The binder covers a stretch of β-sheet on a bacterial BFN domain-containing protein, where a patch of isoleucine, valine and proline side chains is bordered by charged and polar residues. A 63-residue minibinder, it pairs its second strand with a target strand and lays two helices and their connecting loop over the neighbouring surface.

Target sequence: MNVEVELSRIIIDEASDQQVIVLKEKNGARCLPIIIGIVEIMAIERKLKNMSTIRPLTHDLLKNVIKSLGANIEKVVVRDIKNHTYYATIYLNVDGRKIEVDSRPSDAIALAASSTIPLYVADHVFGGE

Starting binder: QYYYGGIRFIDIDPNAVPDPEEDKMIGQEIIKAAEGMDYRERFKSKKAKDDFINYFKAFVAAQ

Folding the sequences together gives this model.
């Protein structure tokens, strides 16, 4: 079962290489913290703040490629955890055809940030490994 | 956004109101996640992992 969540908080320790994103159940109390690196969290923060650049950054380029191929991002799911590594799926639709793309949660969330793309966590992921 | 001990907390909702009970729960989940991993997965050293965990333990205690 997939539980709808939202990115609720970013926690940044500029003195370390480790940062945290927090996903929160939309209709519940559970939170899932995911420890990620500074490069990944800066990509998410930039998208959340709608920061523009002269040239497209990597996540902008990825979104442009997806759009140029005629695909839409339907949803993102943090689907699993194995050996302390989280796995996400980006669900694409191309004229009714469903495509599933493996992704890190940080990349999938960066694509969905500042948009209406719904975000989910599989229920068993809240329980940990 | 706010700071605790040099760590910056950014609420995605800019109108979010402080909720100590939610903050405590988040800190507890961060501690649980970090304690469950080998330090070599995400940290420079065992000390760095221990410092990260202790930081959030103090954060939880302050809520």
């Amino acid at each position: 079962m997939n539980v709808e969540v939202e990115l609720s908080r970013i926690i940044i320790d500029e003195a370390s290489d480790q940062q945290v994103i927090v996903l929160k159940e939309k209709n519940g109390a559970r939170c899932l913290p995911i420890i990620i690196g500074i490069v990944e969290i800066m990509a998410i923060e930039r998208k959340l703040k709608n920061m523009s650049t002269i040239r497209p950054l990597t996540h902008d380029l990825l979104k442009n490629v997806i759009k140029s191929l005629g695909a839409n991002i339907e949803k993102v799911v943090v689907r699993d955890i194995k050996n302390h590594t989280y796995y996400a799926t980006i669900y694409l639709n191309v004229d009714g055809r469903k495509i599933e793309v493996d992704s890190r949660p940080s990349d999938a969330i960066a694509l969905a940030a500042s948009s209406t793309i719904p975000l989910y966590v599989a229920d068993h992921v809240f329980g940990g490994e | 956004q706010y700071y605790y001990g040099g760590i910056r907390f950014i609420d995605i909702d800019p109108n979010a109101v402080p909720d100590p009970e939610e903050d405590k729960m988040i800190g507890q989940e961060i501690i649980k996640a970090a304690e469950g991993m080998d330090y070599r997965e995400r940290f420079k050293s065992k000390k760095a992992k221990d410092d990260f965990i202790n930081y959030f333990k103090a954060f939880v205690a302050a809520q």

All structures and outcomes here are computed, with each verdict resting on a predicted interface and none on an experiment. Each mutant is built on, and compared with, the best design so far, called the baseline. Target residues are marked as such, and all others belong to the binder.

What happens when Met25Leu, Ile26Phe and Ala33Thr alter the first helix? Met25 rests on target Cys31, Ile26 lies against target Val22 and Cys31, and Ala33 has no steady partner. The combination is predicted to be very harmful. The mutant has no reliable placement on the target, so contacts cannot explain why, though a rigid ring at position 26 may fit poorly against the sheet.

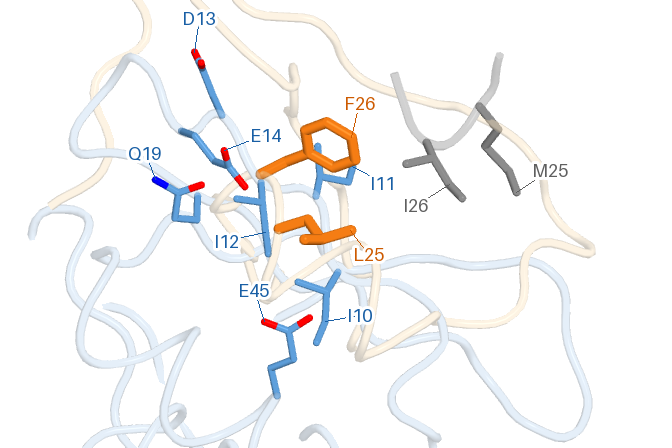
Ile26Phe and Met25Leu are overlaid on the baseline pose, with old side chains gray, new ones orange and target residues, including Ile10, Ile11 and Ile12, blue. Only one of the repeated predictions is pictured each time, with dashes for its possible hydrogen bonds; a bond that most other predictions lack is treated as absent in the text.

How do Glu41Leu, Arg42Thr and Phe56Tyr fare? In the loop, Glu41 grazes target Asn83 and His84, while Arg42 both leans on and hydrogen-bonds to target Gln18 and Ile35. Phe56, in the second helix, meets target Ile11. This set is predicted to be helpful and becomes the baseline. Leu41 has no steady contact, Thr42 keeps only the backbone bond to target Gln18, and Tyr56 brushes target Ile11 and Val20. Packing shifts elsewhere, with Phe52 reaching target Gln18, but the contacts do not clearly explain the gain.

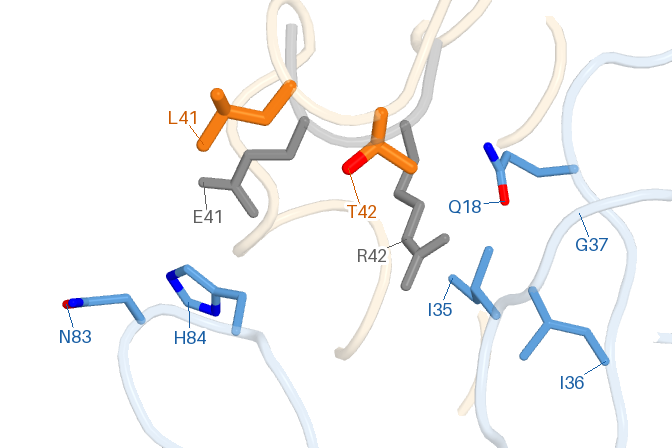
Arg42Thr and Glu41Leu are shown with target Gln18, Ile35, Asn83 and His84.

What do Tyr2Phe, Arg8Tyr and Asp23Leu do? Tyr2, in the first strand, skims target Arg9, with which Asp23 of the first helix forms a salt bridge. Arg8, on the pairing strand, bridges to target Glu45 near the like charge of target Lys49. The prediction is strongly harmful. Tyr8 keeps the backbone bond to target Ile12 and lies against target Ile12 and Glu14, but Phe2 loses contact and Leu23 hardly reaches target Arg9. Losing the original charge pairs probably matters, even though Glu22 now bridges to that arginine.

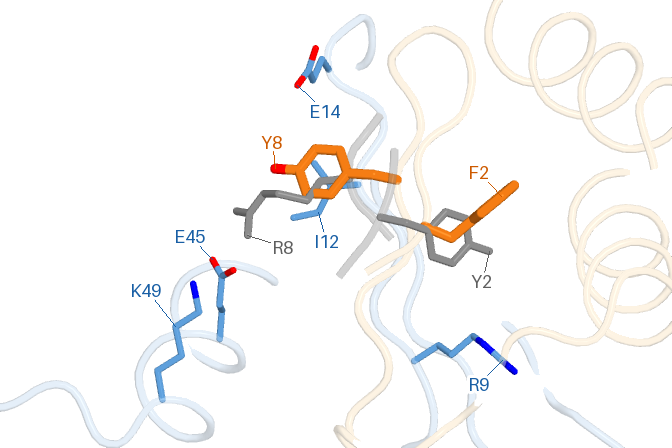
Arg8Tyr and Tyr2Phe appear with target Arg9, Ile12, Glu14, Glu45 and Lys49.

What is the effect of Ile7Leu alone? Ile7 sits on the pairing strand against target Asp13. On this baseline, the edit is predicted to be very harmful. Leu7 touches target Ile11 and Asp13, and the binder shifts: Gly6 gains a backbone bond to target Glu14, while the first helix loses contacts with target Val20, Pro33 and His84. The cost seems to lie in that movement more than in leucine itself.

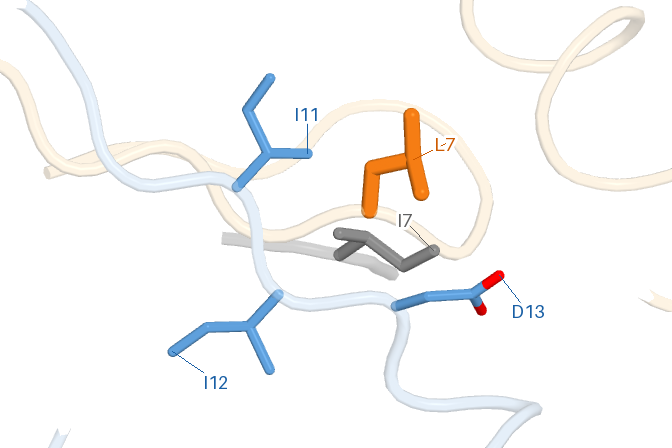
Ile7Leu is drawn beside target Ile11, Ile12 and Asp13.

How does the binder respond to Ile10Trp, Ile30Asn and Met37Lys? Its Ile10 pairs backbones with target Ile10 and also touches target Ile12. Ile30, in the first helix, covers target Val20 and Pro33, and the loop's Met37 meets target Ile35. Together the edits are predicted to be severely harmful, and no dependable pose emerges. Polar groups on a greasy patch and a bulky ring on the strand are both plausible causes.

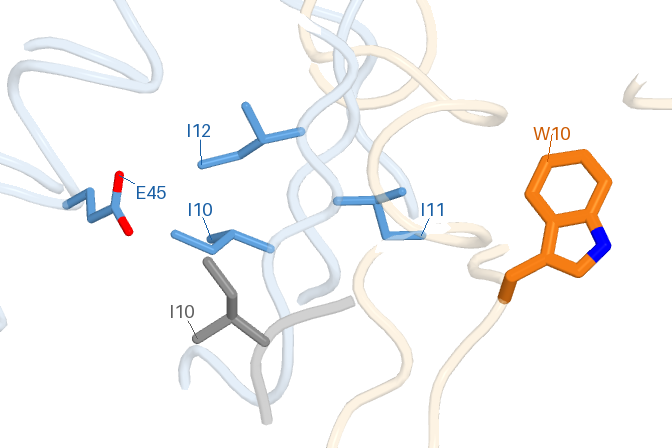
Ile10Trp is overlaid on the baseline pose near target Ile10, Ile11, Ile12 and Glu45.

What about Ile30Val, Ala33Val and Ala34Leu, all in the first helix? Beside Ile30 and its patch of target Val20 and Pro33, Ala33 lightly touches target Pro33 and Ile35, and Ala34 just reaches target Ile35. This mutant is predicted to be very harmful and cannot be placed with confidence. All the new side chains are hydrophobic, so shape may be the problem, with bulk removed from one turn and added to the next.

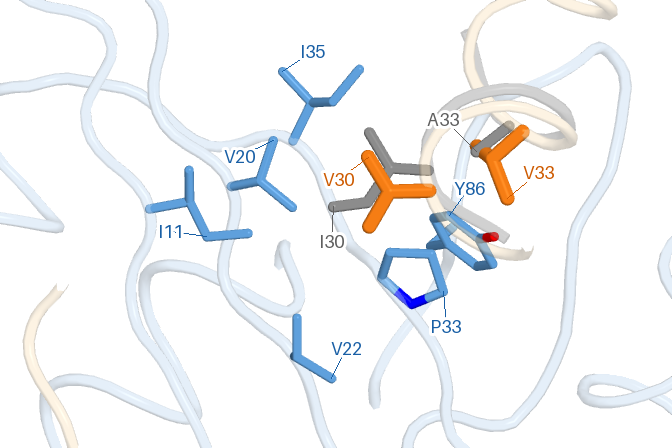
Ile30Val and Ala33Val are shown with target Val20, Val22, Pro33 and Ile35.

Where do Ile30Thr, Met37Leu and Phe59Tyr lead? Ile30 rests on target Val20 and Pro33 and Met37 on target Ile35, while Phe59, in the second helix, has no steady contact. The computed effect is strongly harmful, with the pose again uncertain. Every mutant that changes Ile30 shares this result, suggesting that the patch needs its full hydrocarbon side chain, although none isolates the position.

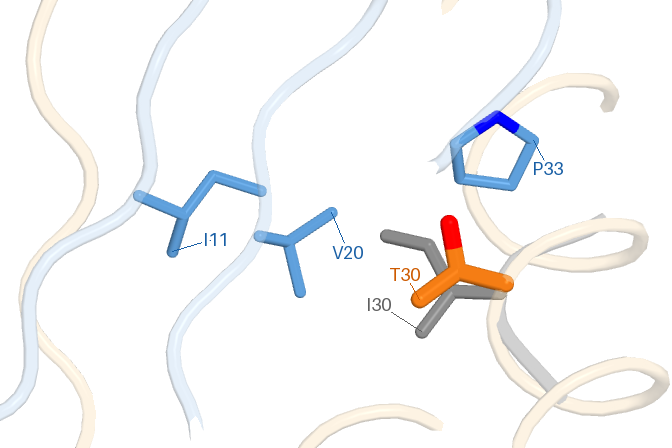
Ile30Thr is overlaid on the baseline pose beside target Ile11, Val20 and Pro33.

How do Ile10Met, Ile26Val and Ala34Ile compare with the baseline? Binder Ile10 lies on target Ile10 and Ile12, Ile26 meets target Val22, and Ala34 grazes target Ile35. The set is predicted to be harmful. Met10 keeps the strand pairing but trades target Ile12 for target Leu48 and Lys49, and Val26 retains its partner. Ile34 settles on target Ile35 as Met37 leaves it, and Gly36 loses its backbone bond to target His84. The larger residue may displace the end of the helix.

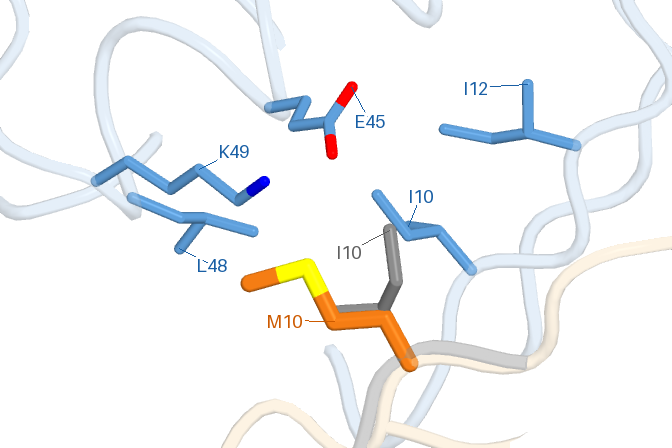
Ile10Met appears among target Ile10, Ile12, Leu48 and Lys49.

What follows from Gly6Asn, Thr42Arg and Tyr55Arg? Neither Gly6, just before the pairing strand, nor Tyr55, in the second helix, has a steady contact, and Thr42 bonds through its backbone to target Gln18. The edits are predicted to be helpful, and all three are carried forward. Asn6 pairs backbones with target Glu14 and touches target Ala15. The restored Arg42 again lies along target Gln18 and Ile35, bonding to the latter's backbone, while Arg55 meets target Ala15 and forms a salt bridge with target Asp13. Longer strand pairing and a positive charge beside this acidic stretch may together outweigh the loss of Arg8's bridge to target Glu45.

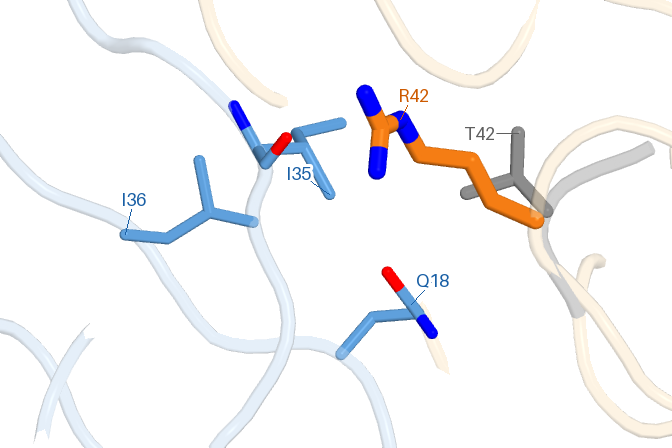
Thr42Arg is drawn with target Gln18, Ile35 and Ile36.

What does Asp11Lys do? Asp11, on the pairing strand, forms a salt bridge with target Arg9. Reversing its charge is predicted to be very harmful. Lys11 lies against that positive arginine, the pose shifts, and binder Ile12 loses its backbone bond to target Ser8. Repulsion in place of attraction probably loosens this end of the strand.

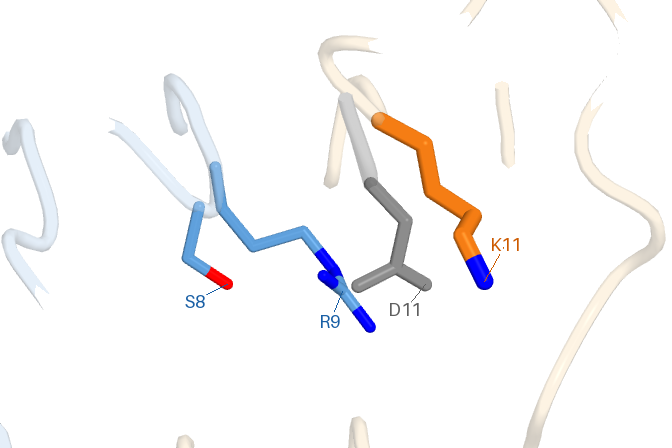
Asp11Lys is shown beside target Ser8 and Arg9.

How does a mutant with Asn6Tyr, Phe9Asp and Glu22Trp behave? Asn6 contacts target Glu14 and Ala15, and Phe9, on the pairing strand, covers target Arg9 and Ile11. Glu22, in the first helix, bridges to target Lys24 and touches target Cys31. The modelled effect is severely harmful. Tyr6 preserves the old contacts, Asp9 swaps packing for a salt bridge to target Arg9, and Trp22 spreads over target Lys24, Ala29 and Cys31 with no charge pair. Removing the ring from target Ile11 is a likely cost, as is losing Glu22's bridge.

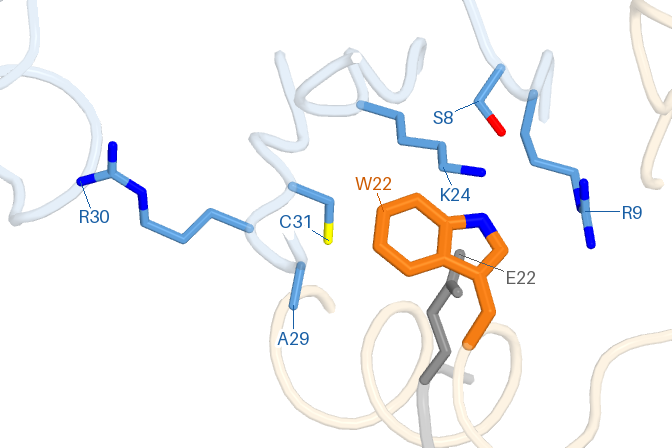
Glu22Trp appears with target Arg9, Lys24, Ala29 and Cys31.

What comes of Ile12Met? Just past the pairing strand, binder Ile12 nestles against target Leu7, Ser8 and Ile10, with a backbone bond to the serine. The edit is predicted to be harmless, ranking about level with the baseline, which stays. Met12 keeps these contacts and adds target Leu48, while Glu22 gains a bridge to target Arg9. Either hydrophobic side chain apparently fills the site adequately.

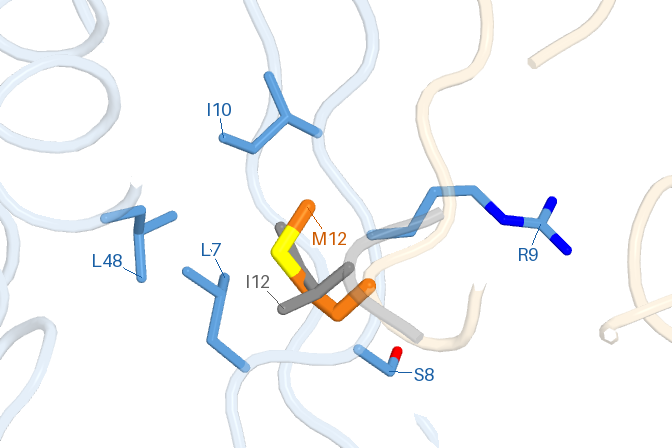
Ile12Met is drawn among target Leu7, Ser8, Ile10 and Leu48.

What happens with Glu22Asn, Met37Val and Tyr56Asn? Glu22 pairs with target Lys24 and touches target Cys31, and in this baseline Met37 rests on target His84 and Tyr56 on target Ile11. The trio is predicted to be harmful. Neither asparagine holds a steady contact, Val37 only brushes target His84, and the loop's Lys44 loses its salt bridge to target Asp17. The shorter side chains seem unable to span the gap to the target.

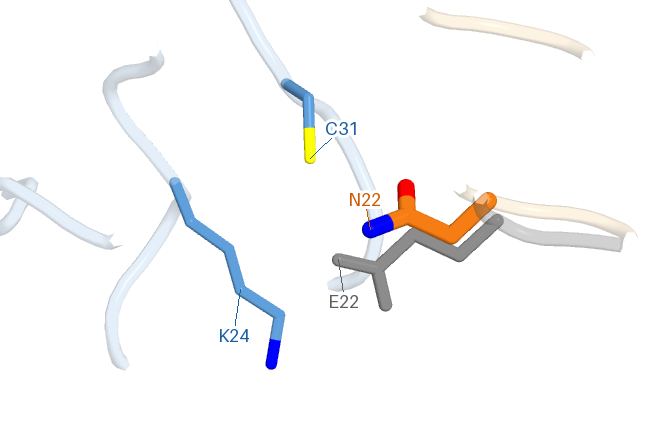
Glu22Asn is shown with target Lys24 and Cys31.

How does Ile7Leu fare on the present baseline? Ile7 still lies against target Asp13. This time the edit is predicted to be helpful, and it joins the baseline. Leu7 touches the same aspartate, so the contacts offer no explanation. The binder now carries Asn6, Arg42 and Arg55, which may steady it enough to accept leucine without shifting. An edit's effect can thus reverse with its surroundings.

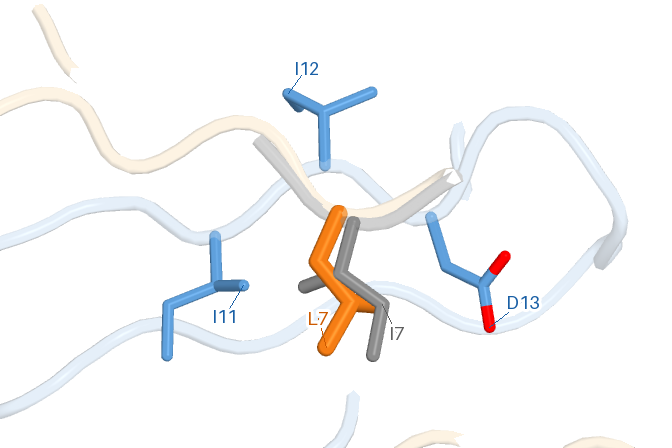
Ile7Leu appears next to target Ile11, Ile12 and Asp13.

What is the result of Arg8Ile? Arg8 pairs backbones with target Ile12 and rests against it. The swap is predicted to be harmless, leaving the ranking essentially unchanged, and it is not kept. Ile8 preserves both interactions and also touches target Glu14. On this baseline the position probably contributes through backbone pairing and packing more than through charge.

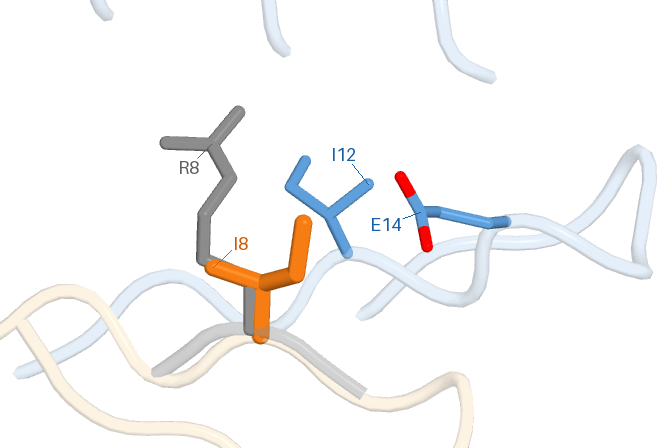
Arg8Ile is drawn beside target Ile12 and Glu14.

How do Ile10Tyr, Arg42Tyr and Phe52His affect the design? Binder Ile10 pairs with target Ile10, Arg42 hydrogen-bonds to and lies along target Gln18 and Ile35, and Phe52 meets those same two residues from the second helix. The computed outcome is harmful. Tyr10 keeps its contacts, but Tyr42 retains only the backbone bond to target Gln18. His52 gains hydrogen bonds to target Asp13 and Ser16 while leaving target Ile35. Uncovering that isoleucine from both positions may cost more than the polar contacts return.

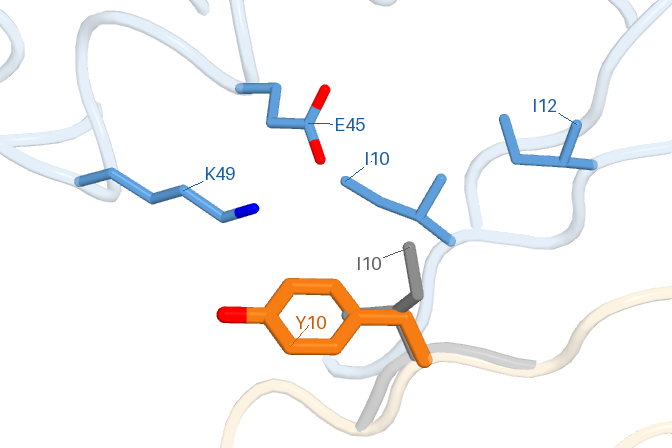
Ile10Tyr is shown with target Ile10, Ile12, Glu45 and Lys49.

What do Asp11Gln, Asp23Trp and Ile26Trp bring? Both aspartates form salt bridges with target Arg9, and Ile26 sits on target Val22 and Cys31. The mutant is predicted to be harmful. All three new side chains press against target Arg9, and Trp26 also covers target Ile11, Val22 and Cys31. Packing around the arginine appears to be a poor substitute for balancing its charge.

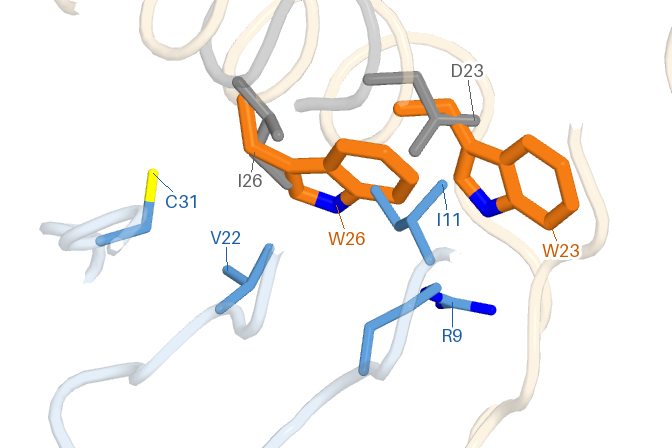
Ile26Trp and Asp23Trp appear with target Arg9, Ile11, Val22 and Cys31.

Where do Glu29Lys, Arg42Phe and Phe43Pro leave the binder? Glu29, in the first helix, rests on target Pro33, while in the loop Arg42 holds target Gln18 and Ile35 and Phe43 leans on that glutamine. These edits are predicted to be very harmful. Lys29 keeps its partner and adds a bond to the backbone of target Cys31. Phe42 touches target Gln18 without hydrogen bonds, Pro43 moves to target Asp17, and Lys44 loses its bridge to that aspartate. Since an earlier baseline manages with Thr42, reshaping of the loop by proline may matter more than the missing arginine.

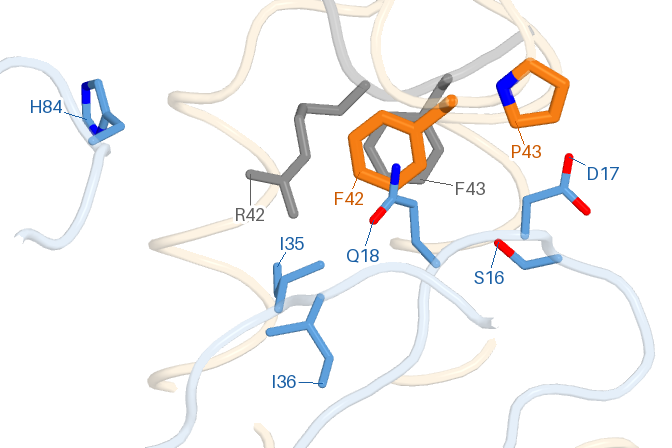
Arg42Phe and Phe43Pro are drawn with target Asp17, Gln18 and Ile35.

The best design overall carries Gly6Asn, Ile7Leu, Glu41Leu, Tyr55Arg and Phe56Tyr. It has a confidently predicted interface and ranks far above the start.

Final binder: QYYYGNLRFIDIDPNAVPDPEEDKMIGQEIIKAAEGMDYRLRFKSKKAKDDFINRYKAFVAAQ

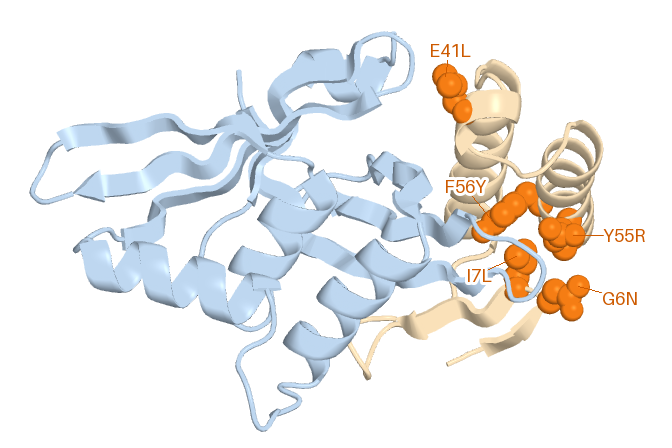
The whole final complex shows the target in pale blue and the binder in pale orange, with side chains that differ from the start as orange spheres.

The predictions favor a binder whose positions 6, 8, 10 and 12 pair backbones with target Glu14, Ile12, Ile10 and Ser8. There is some freedom in those side chains, with arginine or isoleucine serving at 8 and isoleucine or methionine at 12. Leucine is preferred at 7 only in the design carrying Asn6, Arg42 and Arg55.

Over the sheet, the favored side chains are hydrophobic or aromatic: Phe9 and Tyr56 on target Ile11, Ile26 on target Val22, Ile30 on target Val20 and Pro33, and Met37 and Phe52 on target Ile35. Around them lie complementary charges, with Asp11 and Asp23 facing target Arg9, Glu22 facing target Lys24, Lys44 facing target Asp17 and Arg55 facing target Asp13, while Arg42 hydrogen-bonds to target Gln18 and Ile35.

The clearest thing to avoid is a positive charge at position 11. On the less direct evidence of combined edits, the predictions also disfavor a smaller or polar residue at 30, extra bulk at 33 and 34, a charge at 9, proline at 43, and exchanging the acidic side chains at 11, 22 and 23 for neutral ones.